# Nanobody mutations at the surface of Crl

The surface that this nanobody covered on the bacterial sigma factor-binding protein Crl was made of strands flanked by helices and a short loop. It offered aromatic rings, a hydrophobic stretch with backbone groups available for hydrogen bonding, and several charged side chains.

Target sequence: MSEGVSYKRLLRKFLAIGPYLREEQCREGCYRFDCLSVCVSAKPAPDRREFWGWWLTLEQEERAFTYHYQFGFYDVEGVWQEKALPKKHQDEVERTLNQFYERLSALLGDLECQLIPAEHLAQERVITAA

Starting nanobody: EVQVVESGGGLVQPGGSLRLSCAASGFTSSIKISLMGWYRQAPGNQHERVAIITEDGYAKYPDSVKGRFTISRDNAKNTGYLQMNSLKSEDTAVYYCAATQSPLLSSAYWGQGTQVTVSS

All structures were computed, and every verdict on binding was a prediction drawn from a modelled interface, not a measurement. Residues were numbered sequentially along each chain, without an antibody numbering scheme.

At the start, the binder's CDR1 and CDR2 loops lay over Crl's strand from Gln114 to Pro117, while CDR3 reached Crl's Tyr67, Tyr69 and Tyr101. Each design was made by mutating the best binder so far, called the template, and was compared with it.

## Design 1: leucine in place of Tyr58, lysine in place of Ser106

The binder's Tyr58, in CDR2, rested on Crl's Ala64, Gln114 and Ile116, while Ser106 in CDR3 had no lasting contact. The double mutant underperformed badly in silico and could not be placed reliably on Crl. Leucine may have covered the strands less well than a broad ring, although the lysine could also have been responsible.

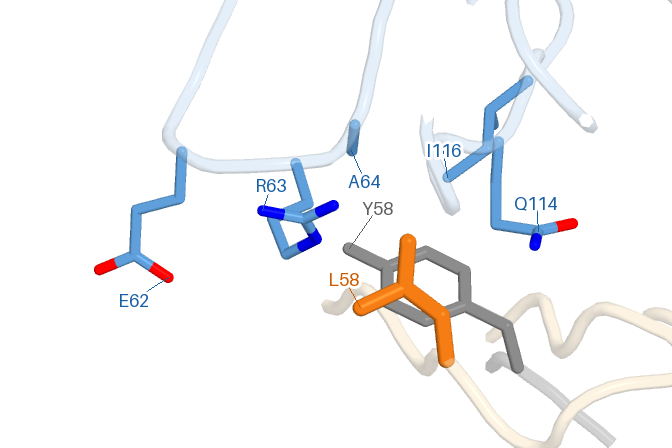
Leucine (orange) in place of Tyr58 (gray), with Crl residues including Ala64, Gln114 and Ile116 in blue. The close-ups each come from a single predicted structure, whose polar contacts are dashed; some don't hold up in repeat predictions, and the text doesn't count them.

## Design 2: proline in place of Leu105, asparagine in place of Ala108

In CDR3, Leu105 touched Crl's Ala122, and Ala108 had no steady partner. This design was a better predicted binder and became the template. Pro105 lay against Crl's Arg125, while Asn108 stayed free. The binder's Pro103 switched its backbone hydrogen bond from Crl's Tyr67 to Tyr69, and framework Trp110 reached Crl's Val126. Proline may have stiffened the loop in a useful shape, but neither mutation was tested alone.

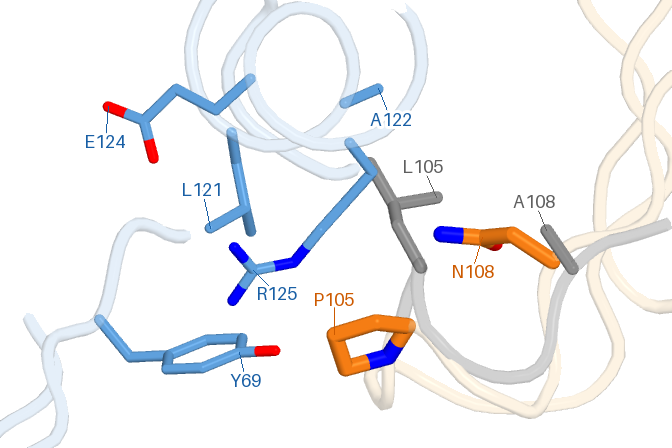
Proline in place of Leu105 and asparagine in place of Ala108, with Crl's Tyr69, Ala122 and Arg125.

## Design 3: tyrosine in place of Leu35

Leu35, in CDR1, contacted only Crl's Pro117. The mutant outperformed the template in silico and replaced it. Tyr35 spanned Crl's Leu115, Ile116 and Pro117 and hydrogen-bonded to Crl's Tyr101 and Leu115 backbone. The binder shifted, bringing its Ile52 onto Crl's Ile116 and giving up some framework contacts. A ring tipped with a hydroxyl probably suited this mix of hydrophobic surface and polar groups.

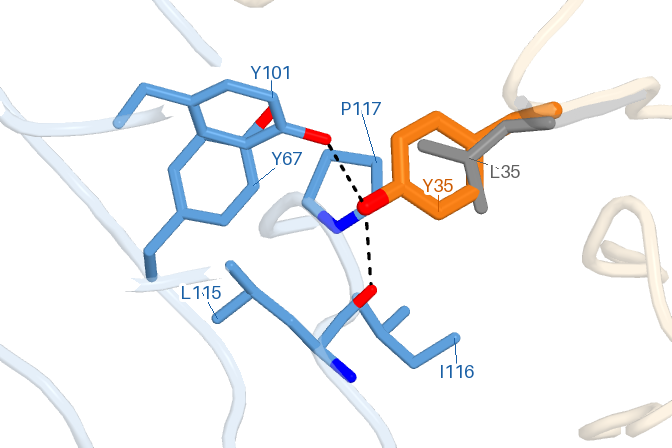
Tyrosine in place of Leu35, beside Crl's Tyr101, Leu115, Ile116 and Pro117.

## Design 4: leucine in place of Tyr35, valine in place of Tyr58

The binder's Tyr35 bridged Crl's Tyr101 and Leu115, and its Tyr58 covered Crl's Ala64, Gln114 and Ile116. Replacing both gave a far poorer predicted binder, with no dependable placement. Smaller aliphatic side chains presumably could not supply the same coverage or hydrogen bonds.

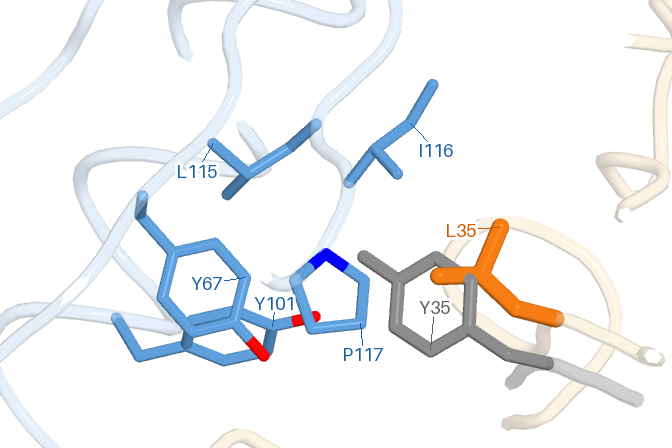
Leucine in place of Tyr35, with Crl's Tyr101 and Leu115 to Pro117.

## Design 5: leucine in place of Tyr35, tyrosine in place of Thr54

Tyr35 again gave up its place against Crl's Tyr101 and Leu115, while Thr54 in CDR2 had only grazed Crl's Gln114 and Ile116. In silico, the pair underperformed by a wide margin, and the binding geometry was uncertain. Crowding at position 54 may have compounded the loss of Tyr35.

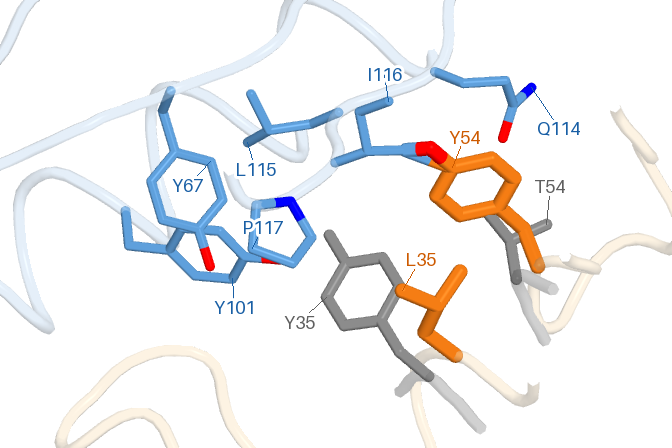
Leucine in place of Tyr35 and tyrosine in place of Thr54, with Crl's Tyr101 and Gln114 to Pro117.

## Design 6: aspartate in place of Ser107, alanine in place of Asn108

Within CDR3, Ser107 had no regular contact and Asn108 just brushed Crl's Arg125. The result was a poorer predicted binder. Neither new side chain engaged Crl, and the contacts offered no clear explanation.

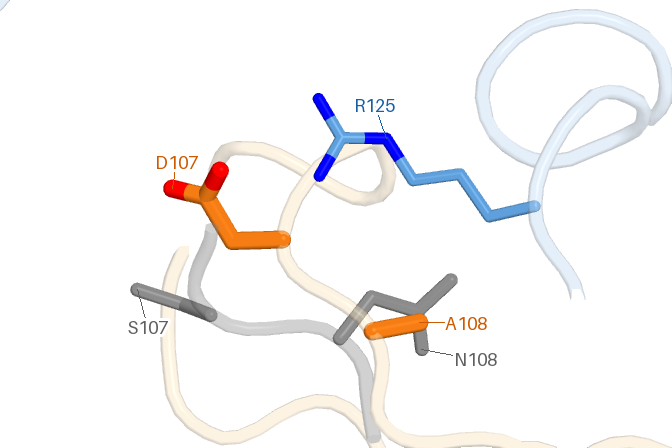
Aspartate in place of Ser107 and alanine in place of Asn108, with Crl's Arg125.

## Design 7: phenylalanine in place of Tyr35, tyrosine in place of Leu104

The binder's Tyr35 hydrogen-bonded to Crl's Tyr101 and Leu115, while Leu104 in CDR3 leaned on Crl's helical Glu94 and Asn98. This design underperformed in silico. Phe35 kept the strand packing but made neither hydrogen bond, and Tyr104 met Crl's Leu97 and Asn98. The missing hydroxyl was a plausible cause, though its effect was not separated from that of Tyr104.

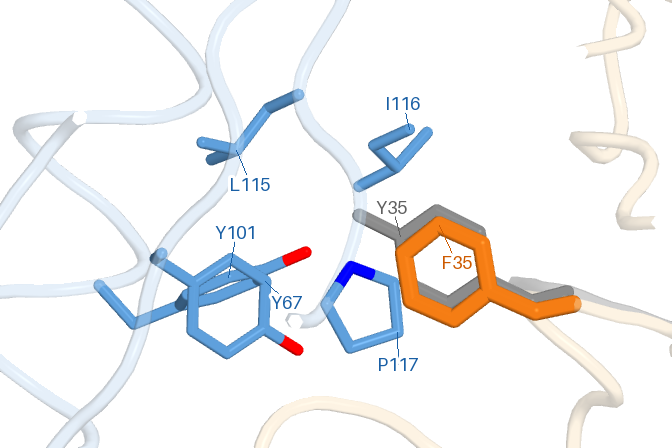
Phenylalanine in place of Tyr35, with Crl's Tyr101 and Leu115 to Pro117.

## Design 8: histidine in place of Thr54, leucine in place of Pro105

Both binder residues made only glancing contact in this template, Thr54 with Crl's Gln114 and Ile116, and Pro105 with Crl's Tyr69. A much poorer predicted binder resulted. His54 found no partner, Leu105 made a backbone hydrogen bond to Crl's Tyr69, and the binder moved, taking its Tyr58 off Crl's Ala64. Bulk at position 54 or a looser CDR3 could have caused the shift.

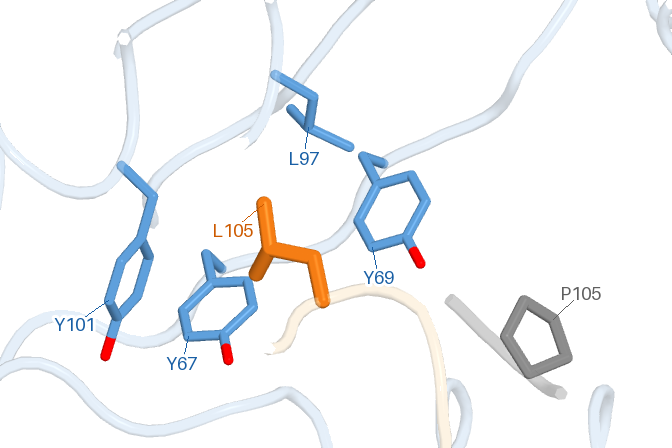
Leucine in place of Pro105, with the old binder laid onto the new pose beside Crl's Tyr67, Tyr69, Leu97 and Tyr101.

## Design 9: glycine in place of Tyr35

This mutation removed the binder side chain that linked Crl's Tyr101 to the strand at Leu115. The design underperformed in silico. Gly35 held no contact, although the binder's Thr54 gained a hydrogen bond to Crl's Gln114. The decline isolated the value of Tyr35. It was also milder than in designs 4 and 5, suggesting that their second mutations had added to the damage.

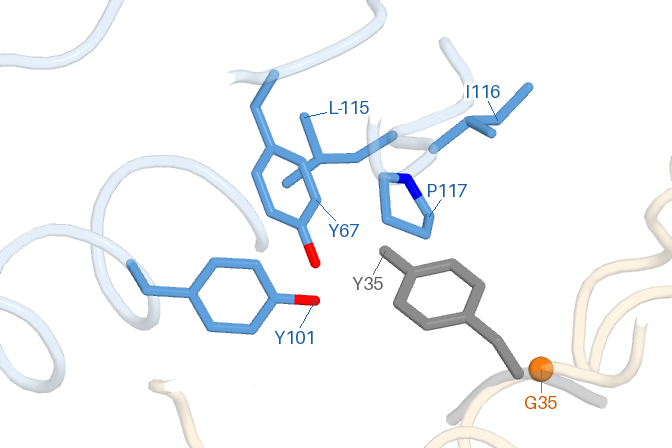
Glycine in place of Tyr35, with Crl's Tyr67, Tyr101 and Leu115 to Pro117.

## Design 10: leucine in place of Lys60

Lys60, in CDR2, formed a salt bridge with Crl's Glu61 and a hydrogen bond with Crl's Thr66. Predicted binding was about the same, and the template kept lysine. Leu60 lost both interactions and only skimmed Crl's Ile116. Those polar contacts may have been worth little in competition with water, or new contacts by the binder's Pro103 and Trp110 may have compensated.

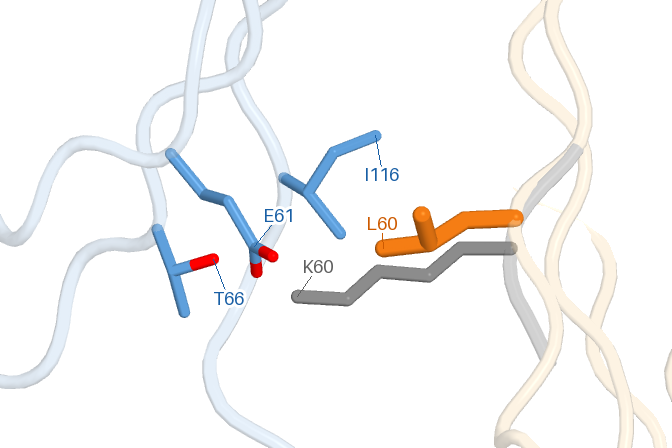
Leucine in place of Lys60, near Crl's Glu61, Thr66 and Ile116.

## Design 11: phenylalanine in place of Ile52, asparagine in place of Pro103

Ile52, in CDR2, sat on Crl's Ile116 and Pro117. Pro103, in CDR3, nestled against Crl's Tyr67 and Tyr101, its backbone bonded to Crl's Tyr69. The design underperformed severely in silico. Phe52 retained only the Ile116 contact, Asn103 disengaged, and the shifted binder lost the hydrogen bonds of Tyr35. Either mutation could therefore have disturbed contacts well beyond its own position.

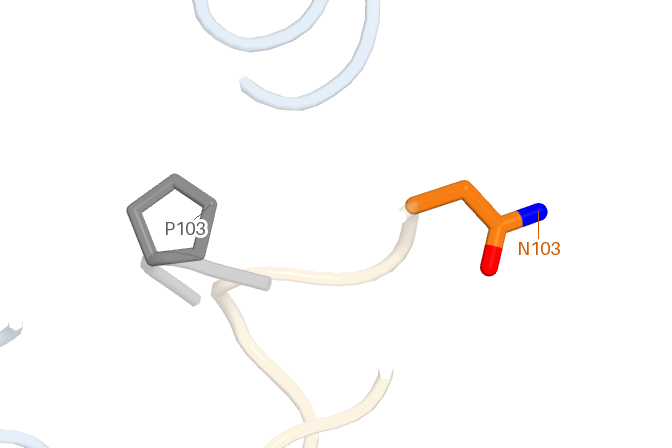
Asparagine in place of Pro103, with the old binder laid onto the new pose and no Crl residue near enough to draw.

## Design 12: leucine in place of Ile52, glutamine in place of Thr54

The binder's Ile52 covered Crl's Ile116 and Pro117, with Thr54 at the fringe of the same strand. This was a far poorer predicted binder. Gln54 hydrogen-bonded to the backbone of Crl's Leu115, but Leu52 no longer reached Pro117. Phenylalanine had lost that contact too, hinting that isoleucine's branching fitted here, though neither replacement was isolated.

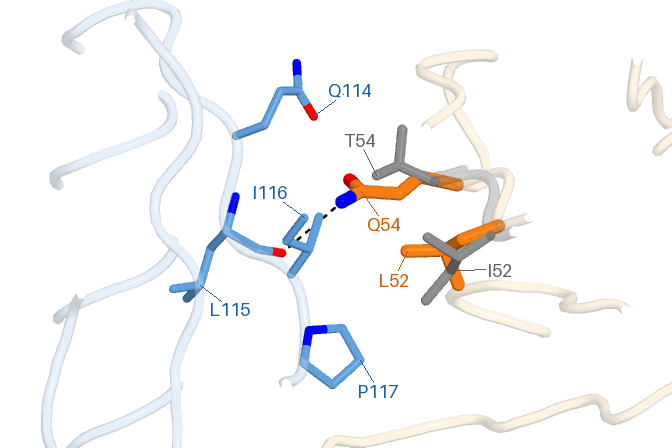
Leucine in place of Ile52 and glutamine in place of Thr54, along Crl's Gln114 to Pro117.

## Design 13: leucine in place of Ser34, tyrosine in place of Ser107

Ser34, in CDR1, scarcely reached Crl's Tyr101, and Ser107 in CDR3 had no stable partner. The design outperformed the template in silico, and both mutations were carried forward. Leu34 pressed against Crl's Tyr101, the binder's Trp110 gained contact with Crl's Ala122, and Tyr107 remained unengaged. Added hydrophobic contact with the Tyr101 ring was the simplest explanation, but an indirect contribution from Tyr107 remained possible.

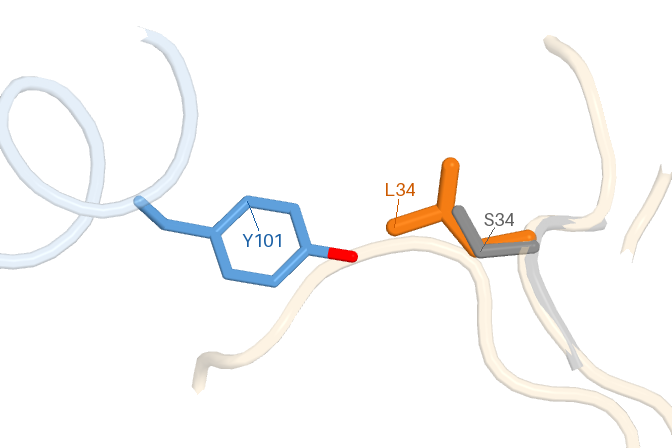
Leucine in place of Ser34, next to Crl's Tyr101.

## Design 14: methionine in place of Tyr35, aspartate in place of Lys60

In the new template, Tyr35 still bonded to Crl's Tyr101 and Leu115, and Lys60 contacted Crl's Glu61, Thr66 and Ile116. The mutant was a much poorer predicted binder, without a trustworthy modelled position. Methionine lacked tyrosine's ring and hydroxyl, and aspartate may have been repelled by Crl's Glu61.

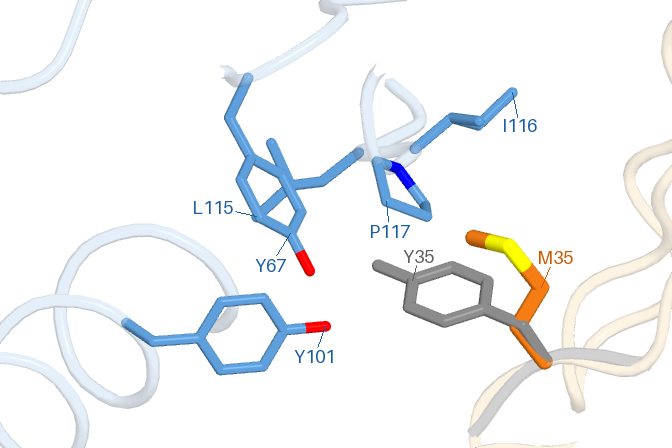
Methionine in place of Tyr35, with the variant laid onto the earlier design's pose beside Crl's Tyr101 and Leu115 to Pro117.

## Design 15: phenylalanine in place of Ile52, tyrosine in place of Pro103

The binder's Ile52 lay on Crl's Ile116 and Pro117, and its Pro103 on Crl's Tyr67 and Tyr101. With aromatic rings at both positions, the design underperformed heavily in silico, and no reliable arrangement emerged. As in design 11, one or both sites probably needed the original compact shape.

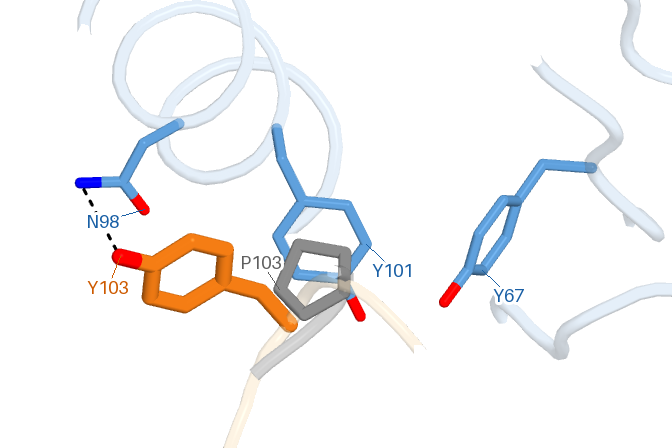
Tyrosine in place of Pro103, with Crl's Tyr67, Asn98 and Tyr101.

## Design 16: arginine in place of Lys60

The binder's Lys60 paired with Crl's Glu61, hydrogen-bonded to Thr66 and touched Ile116. Arginine performed about equally in silico, so the template stood. Arg60 kept the salt bridge and the packing but lost the bond to Crl's Thr66. Together with design 10, this suggested a fairly tolerant position.

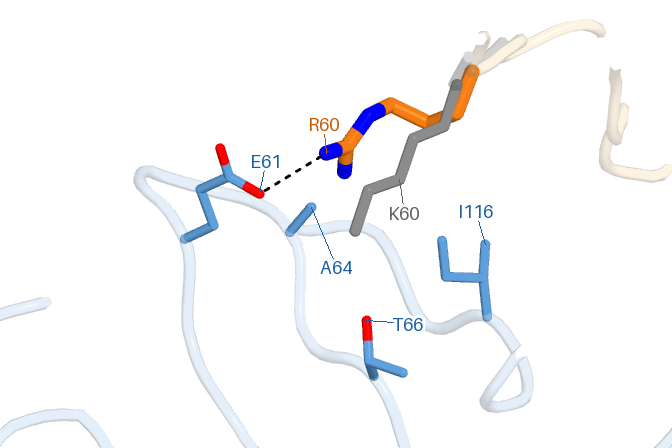
Arginine in place of Lys60, with Crl's Glu61, Ala64, Thr66 and Ile116.

## Design 17: arginine in place of Tyr35, isoleucine in place of Leu104

The binder's Tyr35 joined Crl's Tyr101 to the Leu115 strand, while its Leu104 rested on Crl's Glu94 and Leu97. The combination made a far poorer predicted binder whose placement was unresolved. Burying arginine's charge against a hydrophobic strand was likely costly, although isoleucine may also have fitted poorly.

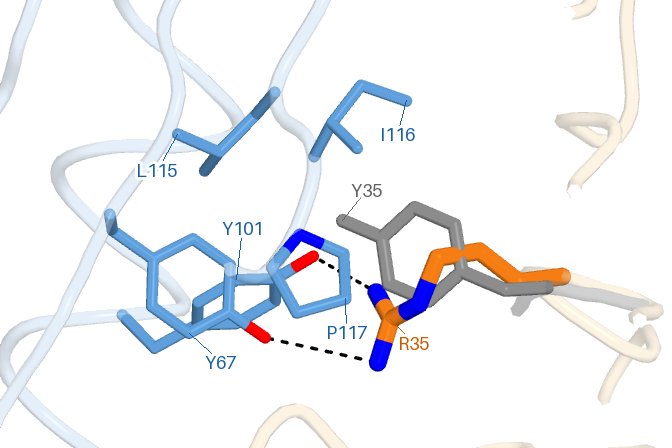
Arginine in place of Tyr35, with Crl's Tyr67, Tyr101 and Leu115 to Pro117.

## The best design and what Crl favored

Design 13 was the best overall and a far better predicted binder than the start. It carried Leu34, Tyr35, Pro105, Tyr107 and Asn108.

Final sequence: EVQVVESGGGLVQPGGSLRLSCAASGFTSSIKILYMGWYRQAPGNQHERVAIITEDGYAKYPDSVKGRFTISRDNAKNTGYLQMNSLKSEDTAVYYCAATQSPLPSYNYWGQGTQVTVSS

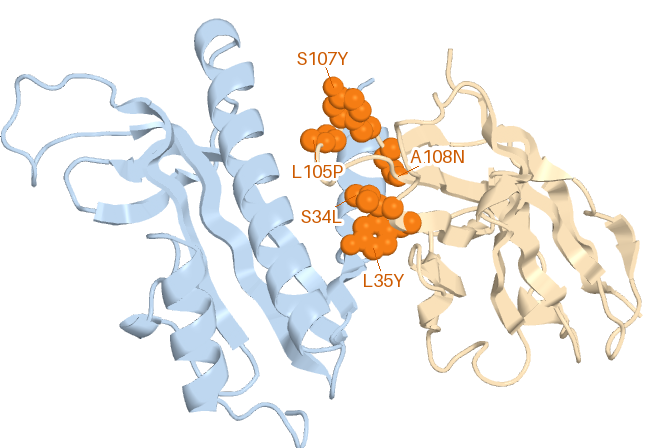
The final complex, with Crl pale blue, the binder pale orange and side chains that differ from the start as orange spheres.

The predictions most clearly favored tyrosine at binder position 35, where a single side chain covered Crl's hydrophobic strand and hydrogen-bonded to both strand and helix. Evidence elsewhere came mostly from paired mutations. It supported a branched isoleucine at 52 and an aromatic ring at 58 over Crl's Ile116, a compact proline at 103 against Crl's tyrosines, and a hydrophobic side chain at 34 beside Crl's Tyr101. The binder's Leu104 and Pro105 completed the packing, ending on Crl's Leu97 and Phe71 respectively, while framework Arg49 bonded to the backbone of Crl's Pro117.

Binder position 60 accepted lysine, arginine or leucine, so its salt bridge appeared optional. The predictions disfavored designs that replaced Tyr35, Ile52, Tyr58 or either CDR3 proline, enlarged Thr54, or put a negative charge opposite Crl's Glu61.